Student: The target is a phosphoenolpyruvate-utilizing N-terminal domain-containing protein from Bacillota.

Target sequence: MITLSGKSVFGGVAIGKIAFYKRQEKQVRRYRVEDTEAEVARFEDAQETAIAQLGELYDKAMEDVGEANAAIFEVHQMMLMDLDYVDSIKNIITTQEVNAEYAVATTGDNFSRMFASMDDAYMQGRAADVKDVSDRLLGILSDAGESGVVADEPVIVAAD

Starting binder: GREEFEYRINGITLTVIIEDDHATVRVYNEDTGRRRVVRFEVPRLPDVEDKAFLAVLKAMRALQ

Predicted starting complex, target first:
Amino acid sequence: MITLSGKSVFGGVAIGKIAFYKRQEKQVRRYRVEDTEAEVARFEDAQETAIAQLGELYDKAMEDVGEANAAIFEVHQMMLMDLDYVDSIKNIITTQEVNAEYAVATTGDNFSRMFASMDDAYMQGRAADVKDVSDRLLGILSDAGESGVVADEPVIVAAD
Amino acid sequence: GREEFEYRINGITLTVIIEDDHATVRVYNEDTGRRRVVRFEVPRLPDVEDKAFLAVLKAMRALQ
């Protein structure tokens, strides 16, 4: 059972609820990788895929609900392209020699907590956007990386 | 146009100035007295608060 207390950027809240309530909680596993360059490349492929997915969502939202409601997908694309968010993920992969999923989850939690701690309601709400982008990347990576790797102990990347 | 926002996070005060597609983020750490200024371009977006969000995100390294 997945309970969502989310904010919708679309006018189609019912559609969003249906999609979210079927999503199973994913446990993010931490494991060492030998070839960190290949792991960064795997992350970069997921990054490109996420940008393309968000572009499709933007185009559809522009047709269905208009620019104001579609803008969030463009913001999510921008997060993926030129910000410290991406470099933080890559640095965790290379310096800790860990899988991309762990790096994405760790970075997402850290950045999301930072925004949630700001004294502004708009910025506090952006913590959900950081999480949504991170979850999109995790979903893409999990689909590509599920072959042959199963951790017995889940790693919960939680803020203190 | 020019829009100015002020945010606080723990002991840090952020002043974000958005002028069209440019952002200036002034960072003041109240605990250390350190001040930093980061300037960069932000994407063209219809909502200036979304520009401020991306400006803060891009300046995240300067926060600590």

Tutor: All structures and binding outcomes here are computed predictions, not measurements.

Student: Does mutating the binder's arginine 8 to glutamate and alanine 52 to lysine reduce its affinity?

Tutor: Yes, predicted affinity falls sharply, so the starting design remains the running best. Arg8 makes a salt bridge and backbone hydrogen bonds with target Asp119. Glu8 loses them all, plausibly through charge repulsion. Lys52 gains packing against target Met123, while binder Asp50 loses its hydrogen bonds to target Tyr122. Either mutation could be responsible.

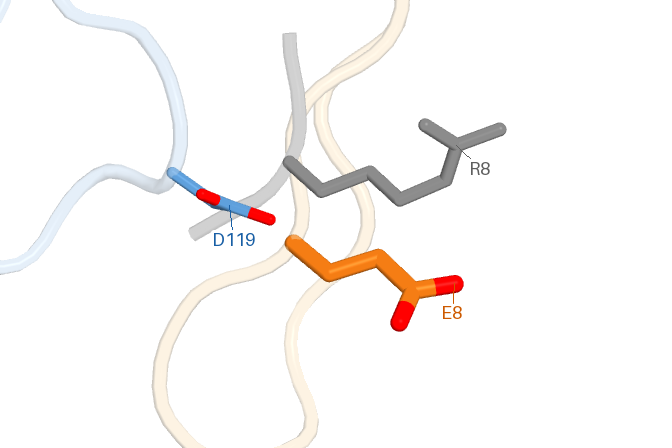
Arginine 8 to glutamate beside target Asp119, with the old side chain gray, the new one orange and the target blue. In every panel, a dashed line is a polar contact in that particular model; some don't hold up in repeat predictions, and the text doesn't count them.

Student: I only have budget for variants that improve binding. Does leucine 57 to phenylalanine qualify?

Tutor: It qualifies; predicted binding goes up, making this the running best. The ring keeps leucine's contacts with target Met79, Phe111 and Phe115, gives up Leu83, and reaches Asp82, Tyr85 and Val130. It probably fills this largely hydrophobic pocket more completely.

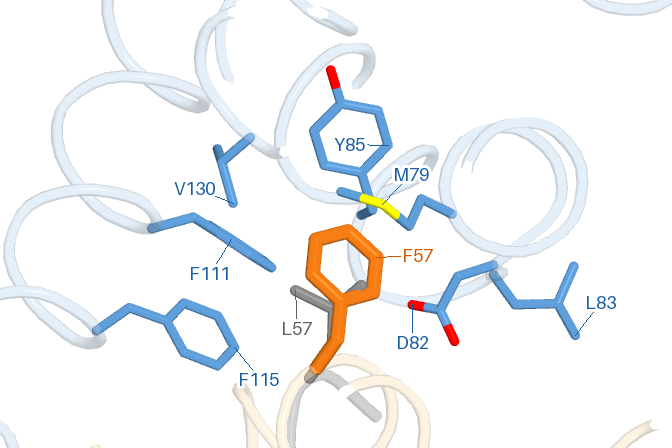
Leucine 57 to phenylalanine among target Met79, Tyr85, Phe111, Phe115 and Val130.

Student: What does leucine 14 to isoleucine do to the strength of the complex?

Tutor: Nothing notable is predicted, so it is set aside. Either side chain, on the binder's second strand, only grazes target Met118.

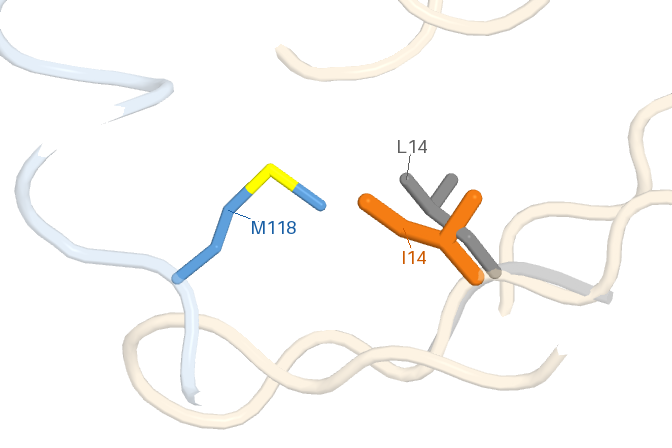
Leucine 14 to isoleucine near target Met118.

Student: Does changing isoleucine 9 to valine and lysine 58 to alanine strengthen binding?

Tutor: Yes, modelled binding strengthens, and both join the running best. On the first strand, Val9 still rests against target Met114, Ser117 and Met118. On the helix, Ala58 gives up a salt bridge to target Asp82, while binder Asp50 gains contact with target Val75 and binder Arg61 a backbone hydrogen bond to target Asp84. That salt bridge appears dispensable, though neither mutation can be credited alone.

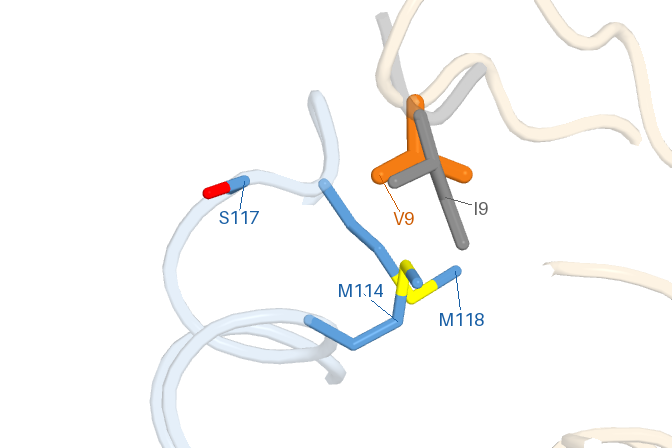
Isoleucine 9 to valine beside target Met114, Ser117 and Met118.

Student: Does valine 56 to tyrosine, with leucine 63 to phenylalanine, reduce affinity?

Tutor: Yes, expected affinity drops steeply, and both are discarded. Before, Val56 lies against target Phe115 and Met118, and Leu63 against target Met114. The larger rings may crowd this face of the helix, but the variant cannot be placed reliably on the target, so its contacts are unknown.

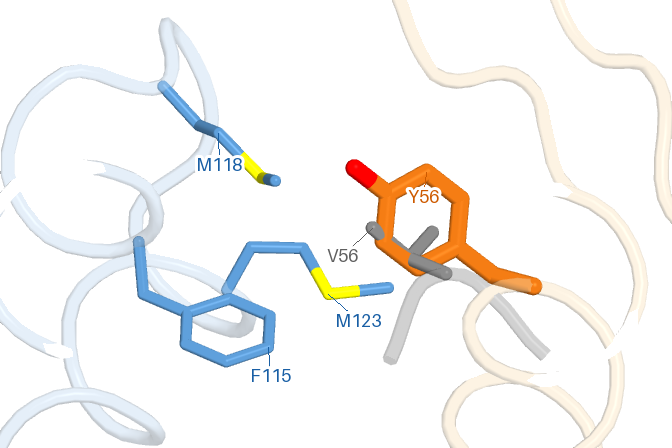
Valine 56 to tyrosine with target Phe115, Met118 and Met123.

Student: Does threonine 13 to isoleucine earn a place in my budget?

Tutor: It doesn't; predicted binding is flat. Neither residue at this second-strand position keeps contact with the target.

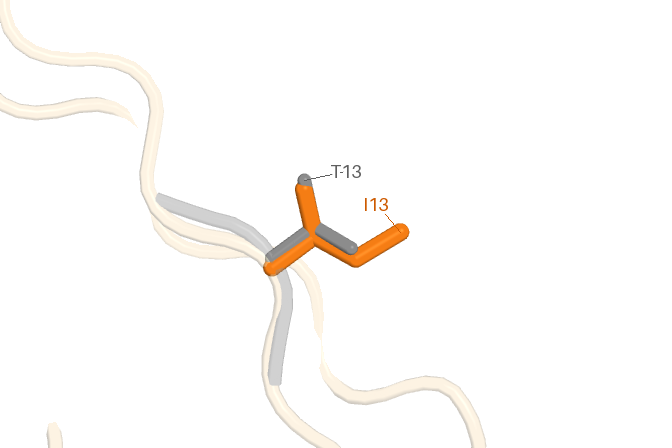
Threonine 13 to isoleucine, with no target residue close enough to draw.

Student: What happens to the complex with leucine 14 to isoleucine, phenylalanine 40 to histidine, glutamate 49 to arginine and leucine 63 to isoleucine?

Tutor: It is predicted to strengthen, and this variant becomes the running best. Arg49 stays against target Tyr122 but lacks glutamate's backbone hydrogen bond to it. Ile63 eases away from target Met114, Ile14 still only brushes target Met118, and position 40 remains without a lasting contact. These contacts don't explain the gain. Arginine might suit this acidic target better than glutamate, but no variant isolates that mutation.

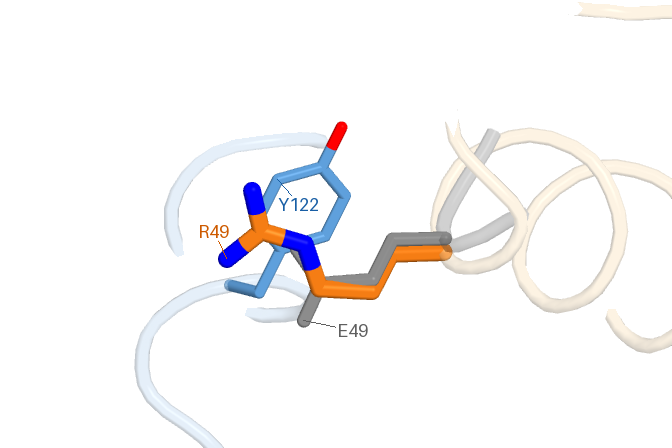
Glutamate 49 to arginine beside target Tyr122.

Student: Does histidine 22 to threonine, with aspartate 31 to arginine, strengthen binding?

Tutor: No, computed binding stays about the same, so neither is kept. These positions, on the third strand and in a loop, have no stable target contact before or after.

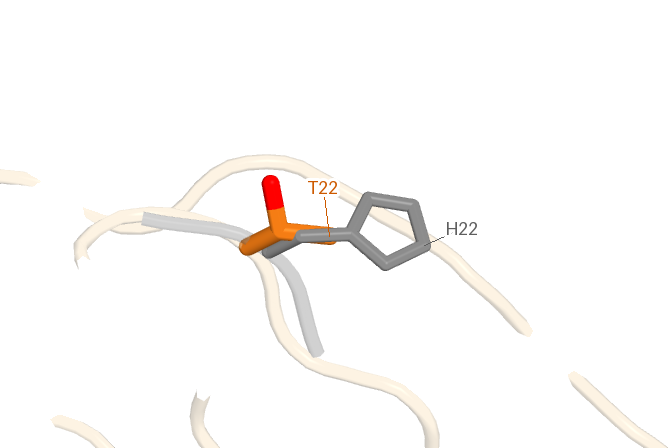
Histidine 22 to threonine, with no target residue nearby.

Student: Does methionine 60 to isoleucine reduce affinity?

Tutor: No, predicted affinity seems steady, and Met60 stays. Both helix residues touch target Phe111 and Met114 and make a backbone hydrogen bond to Asp84. Isoleucine adds packing against target Asp84, while binder Val9 loses target Met114, apparently an even trade.

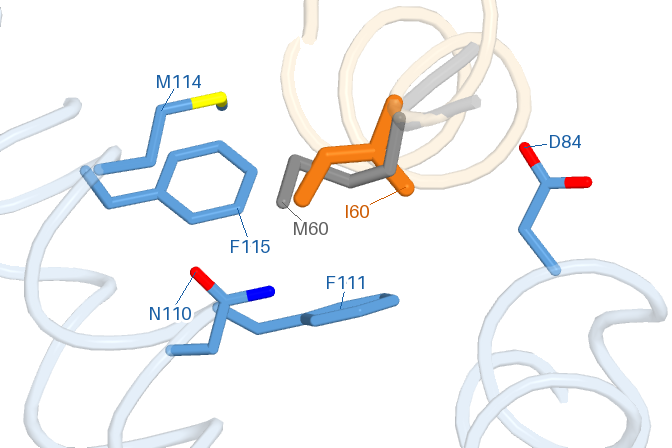
Methionine 60 to isoleucine near target Asp84, Phe111 and Met114.

Student: Is arginine 49 to proline, with valine 56 to alanine, worth my budget?

Tutor: It isn't; predicted binding goes down. Pro49 keeps contact with target Tyr122 and adds a backbone hydrogen bond to it. Ala56 still reaches target Phe115 but loses Met118. Thinner hydrophobic packing could explain the decline, although losing arginine's charge may also matter.

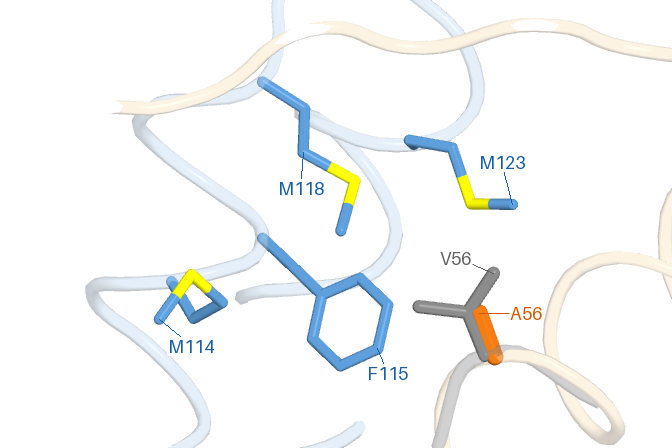
Valine 56 to alanine near target Met114, Phe115, Met118 and Met123.

Student: What do leucine 45 to phenylalanine and proline 46 to isoleucine do to the complex's strength?

Tutor: Nothing notable in the prediction, so the running best stands. Leu45 sits against target Val75 and Pro46 against target Ala71, whereas their replacements merely skim that target helix. These loop contacts probably contribute little.

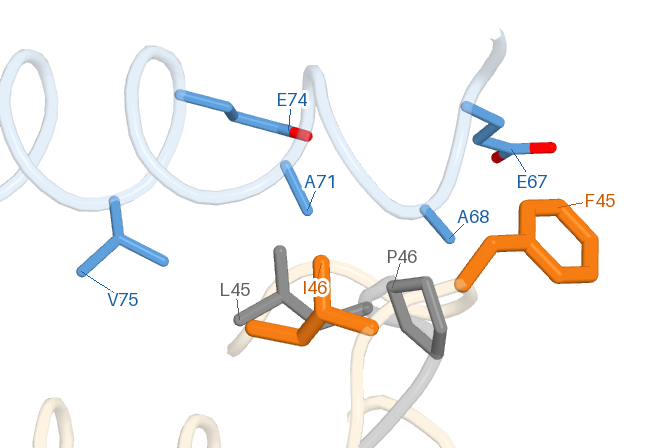
Proline 46 to isoleucine and leucine 45 to phenylalanine near target Glu67, Ala71, Glu74 and Val75.

Student: Does binding strengthen with asparagine 10 to alanine, proline 46 to serine, phenylalanine 53 to tryptophan and alanine 58 to histidine?

Tutor: No, modelled binding gets weaker, and none is kept. Trp53 retains phenylalanine's contacts with target Val75, Met79, Phe115, Met123 and Arg126 and adds Asp129, while His58 hydrogen-bonds to target Asp82. In the binder's loops, Ala10 loses a faint contact with target Ser117 and Ser46 leaves target Ala71. Binder Val9 also loses target Met114. The bulkier tryptophan may shift the fit, but the cause is unresolved.

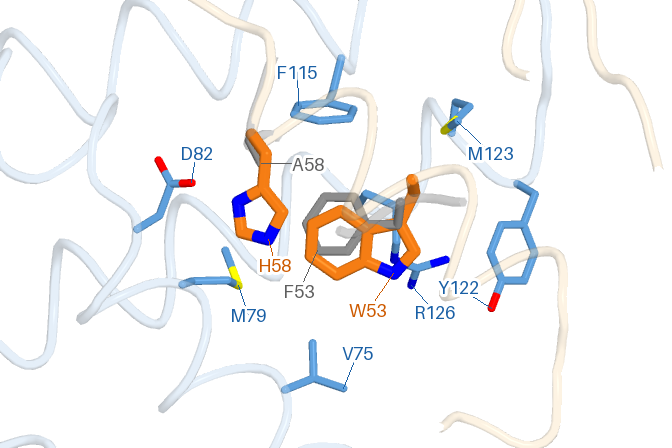
Phenylalanine 53 to tryptophan and alanine 58 to histidine with target Val75, Met79, Asp82, Phe115 and Met123.

Student: Does glutamate 6 to arginine, with arginine 44 to leucine, reduce affinity?

Tutor: No, computed affinity holds steady, and the running best is unchanged. The mutations remove only glancing contacts, from the first strand to target Asp119 and from a loop to target Glu74, which binder Leu45 now touches.

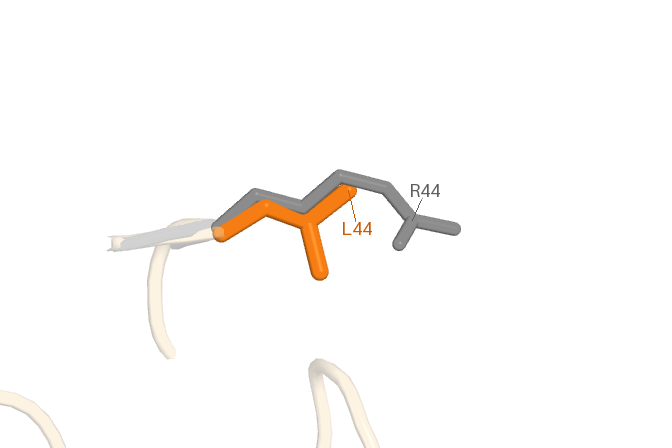
Arginine 44 to leucine, with no target residue within drawing range.

Student: Should my budget cover valine 9 to alanine, leucine 45 to glutamate, methionine 60 to isoleucine and arginine 61 to glutamate?

Tutor: It shouldn't; predicted binding falls a long way. Ala9 loses target Met114, and Glu45 loses target Val75. Glu61 gives up arginine's salt bridge with target Asp87 and backbone hydrogen bond to Asp84, yet still lies against Asp84. Isoleucine at 60 makes little difference alone, so suspicion falls on the lost packing and the new negative charges near target acids.

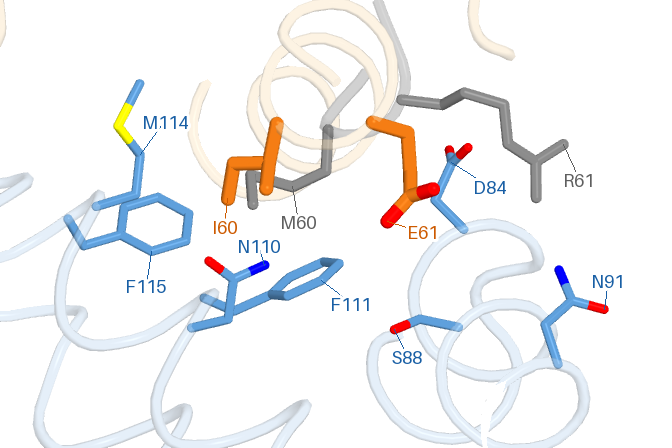
Methionine 60 to isoleucine and arginine 61 to glutamate near target Asp84, Phe111, Met114 and Phe115.

Student: What does phenylalanine 57 to tyrosine do to the strength of the complex?

Tutor: Nothing notable is expected, so Phe57 stays. Tyrosine keeps the same pocket contacts and adds a hydrogen bond to the backbone of target Met79. That bond may only repay the cost of taking a hydroxyl out of water.

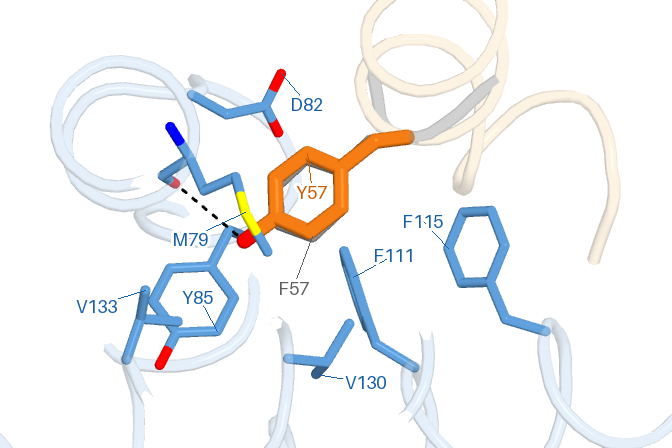
Phenylalanine 57 to tyrosine among target Met79, Tyr85, Phe111, Phe115 and Val130.

Student: Does arginine 8 to lysine, with leucine 45 to methionine, strengthen binding?

Tutor: No, predicted binding is about the same, and neither is adopted. Lys8 preserves the positive charge and the backbone hydrogen bonds to target Asp119. Met45 keeps target Val75 and adds Glu74, while binder Val56 loses target Met118. Both mutations conserve the chemistry, which probably explains the tolerance.

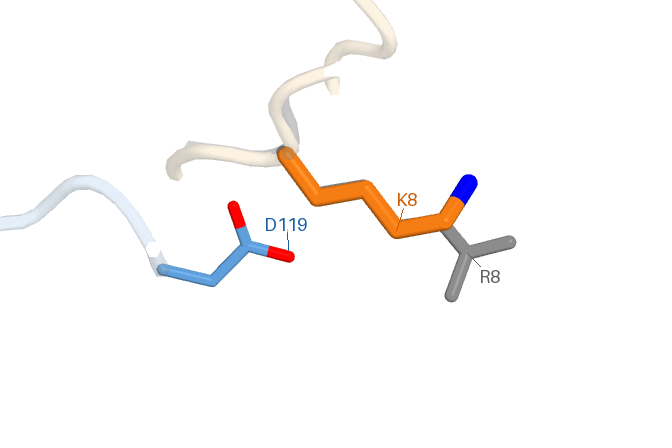
Arginine 8 to lysine beside target Asp119.

Student: Is affinity reduced by proline 43 to leucine, alanine 52 to glutamate, leucine 54 to aspartate and glutamine 64 to isoleucine?

Tutor: Yes, predicted affinity decreases greatly, so all are dropped. Leu54 covers target Val75 and Met78, but Asp54 holds neither, and a charge suits that greasy patch poorly. Binder Arg8 also loses its backbone-to-backbone bond with target Asp119. Leu43 keeps target Met78, Glu52 still only grazes target Met123, and Ile64 gains packing against target Asn110 and Phe111. Asp54 is a likely culprit, though it is never tested alone.

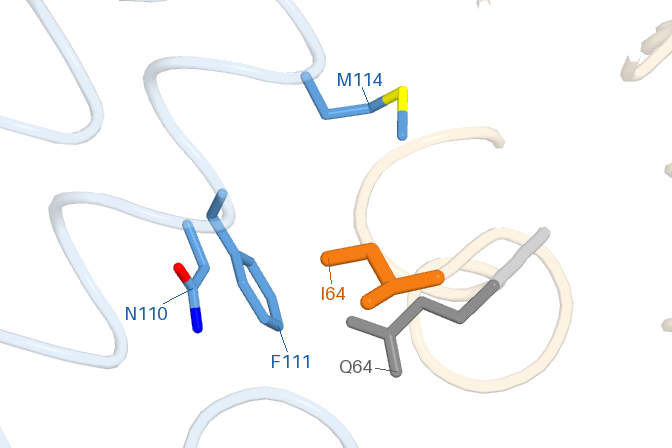
Glutamine 64 to isoleucine near target Asn110, Phe111 and Met114.

Student: Which design is best overall?

Tutor: The one carrying Val9, Ile14, His40, Arg49, Phe57, Ala58 and Ile63, which is predicted to bind far better than the start, with a confidently modelled interface.

Its sequence: GREEFEYRVNGITITVIIEDDHATVRVYNEDTGRRRVVRHEVPRLPDVRDKAFLAVFAAMRAIQ

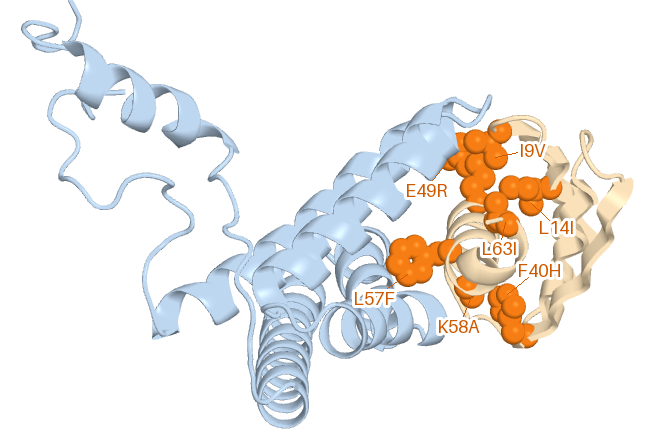
The final complex, with the target pale blue, the binder pale orange and side chains that differ from the start as orange spheres.

Student: What does this target want from a binder?

Tutor: The predictions favor a hydrophobic helix face centered on binder Phe53 and Phe57, against target Met79, Phe115 and their neighbors. The clearest evidence is at 57, where phenylalanine beats leucine and tyrosine does about as well. Around them, binder Leu54 covers target Val75 and Met78, while Val9, Val56 and methionine or isoleucine at 60 cover the target's Phe111 to Met118 stretch.

At the edges, they favor arginine or lysine at binder position 8, with its backbone bonded to target Asp119, and Arg61 near target Asp84 and Asp87. Binder Arg49 and Asp50 meet target Tyr122, and loop positions 44 to 46 tolerate several hydrophobic replacements.

They argue against acids at binder positions 8, 54 and 61, a much larger or smaller residue at 56, and possibly tryptophan at 53 or a charge at 52. Those warnings all come from combined mutations, so each is an inference.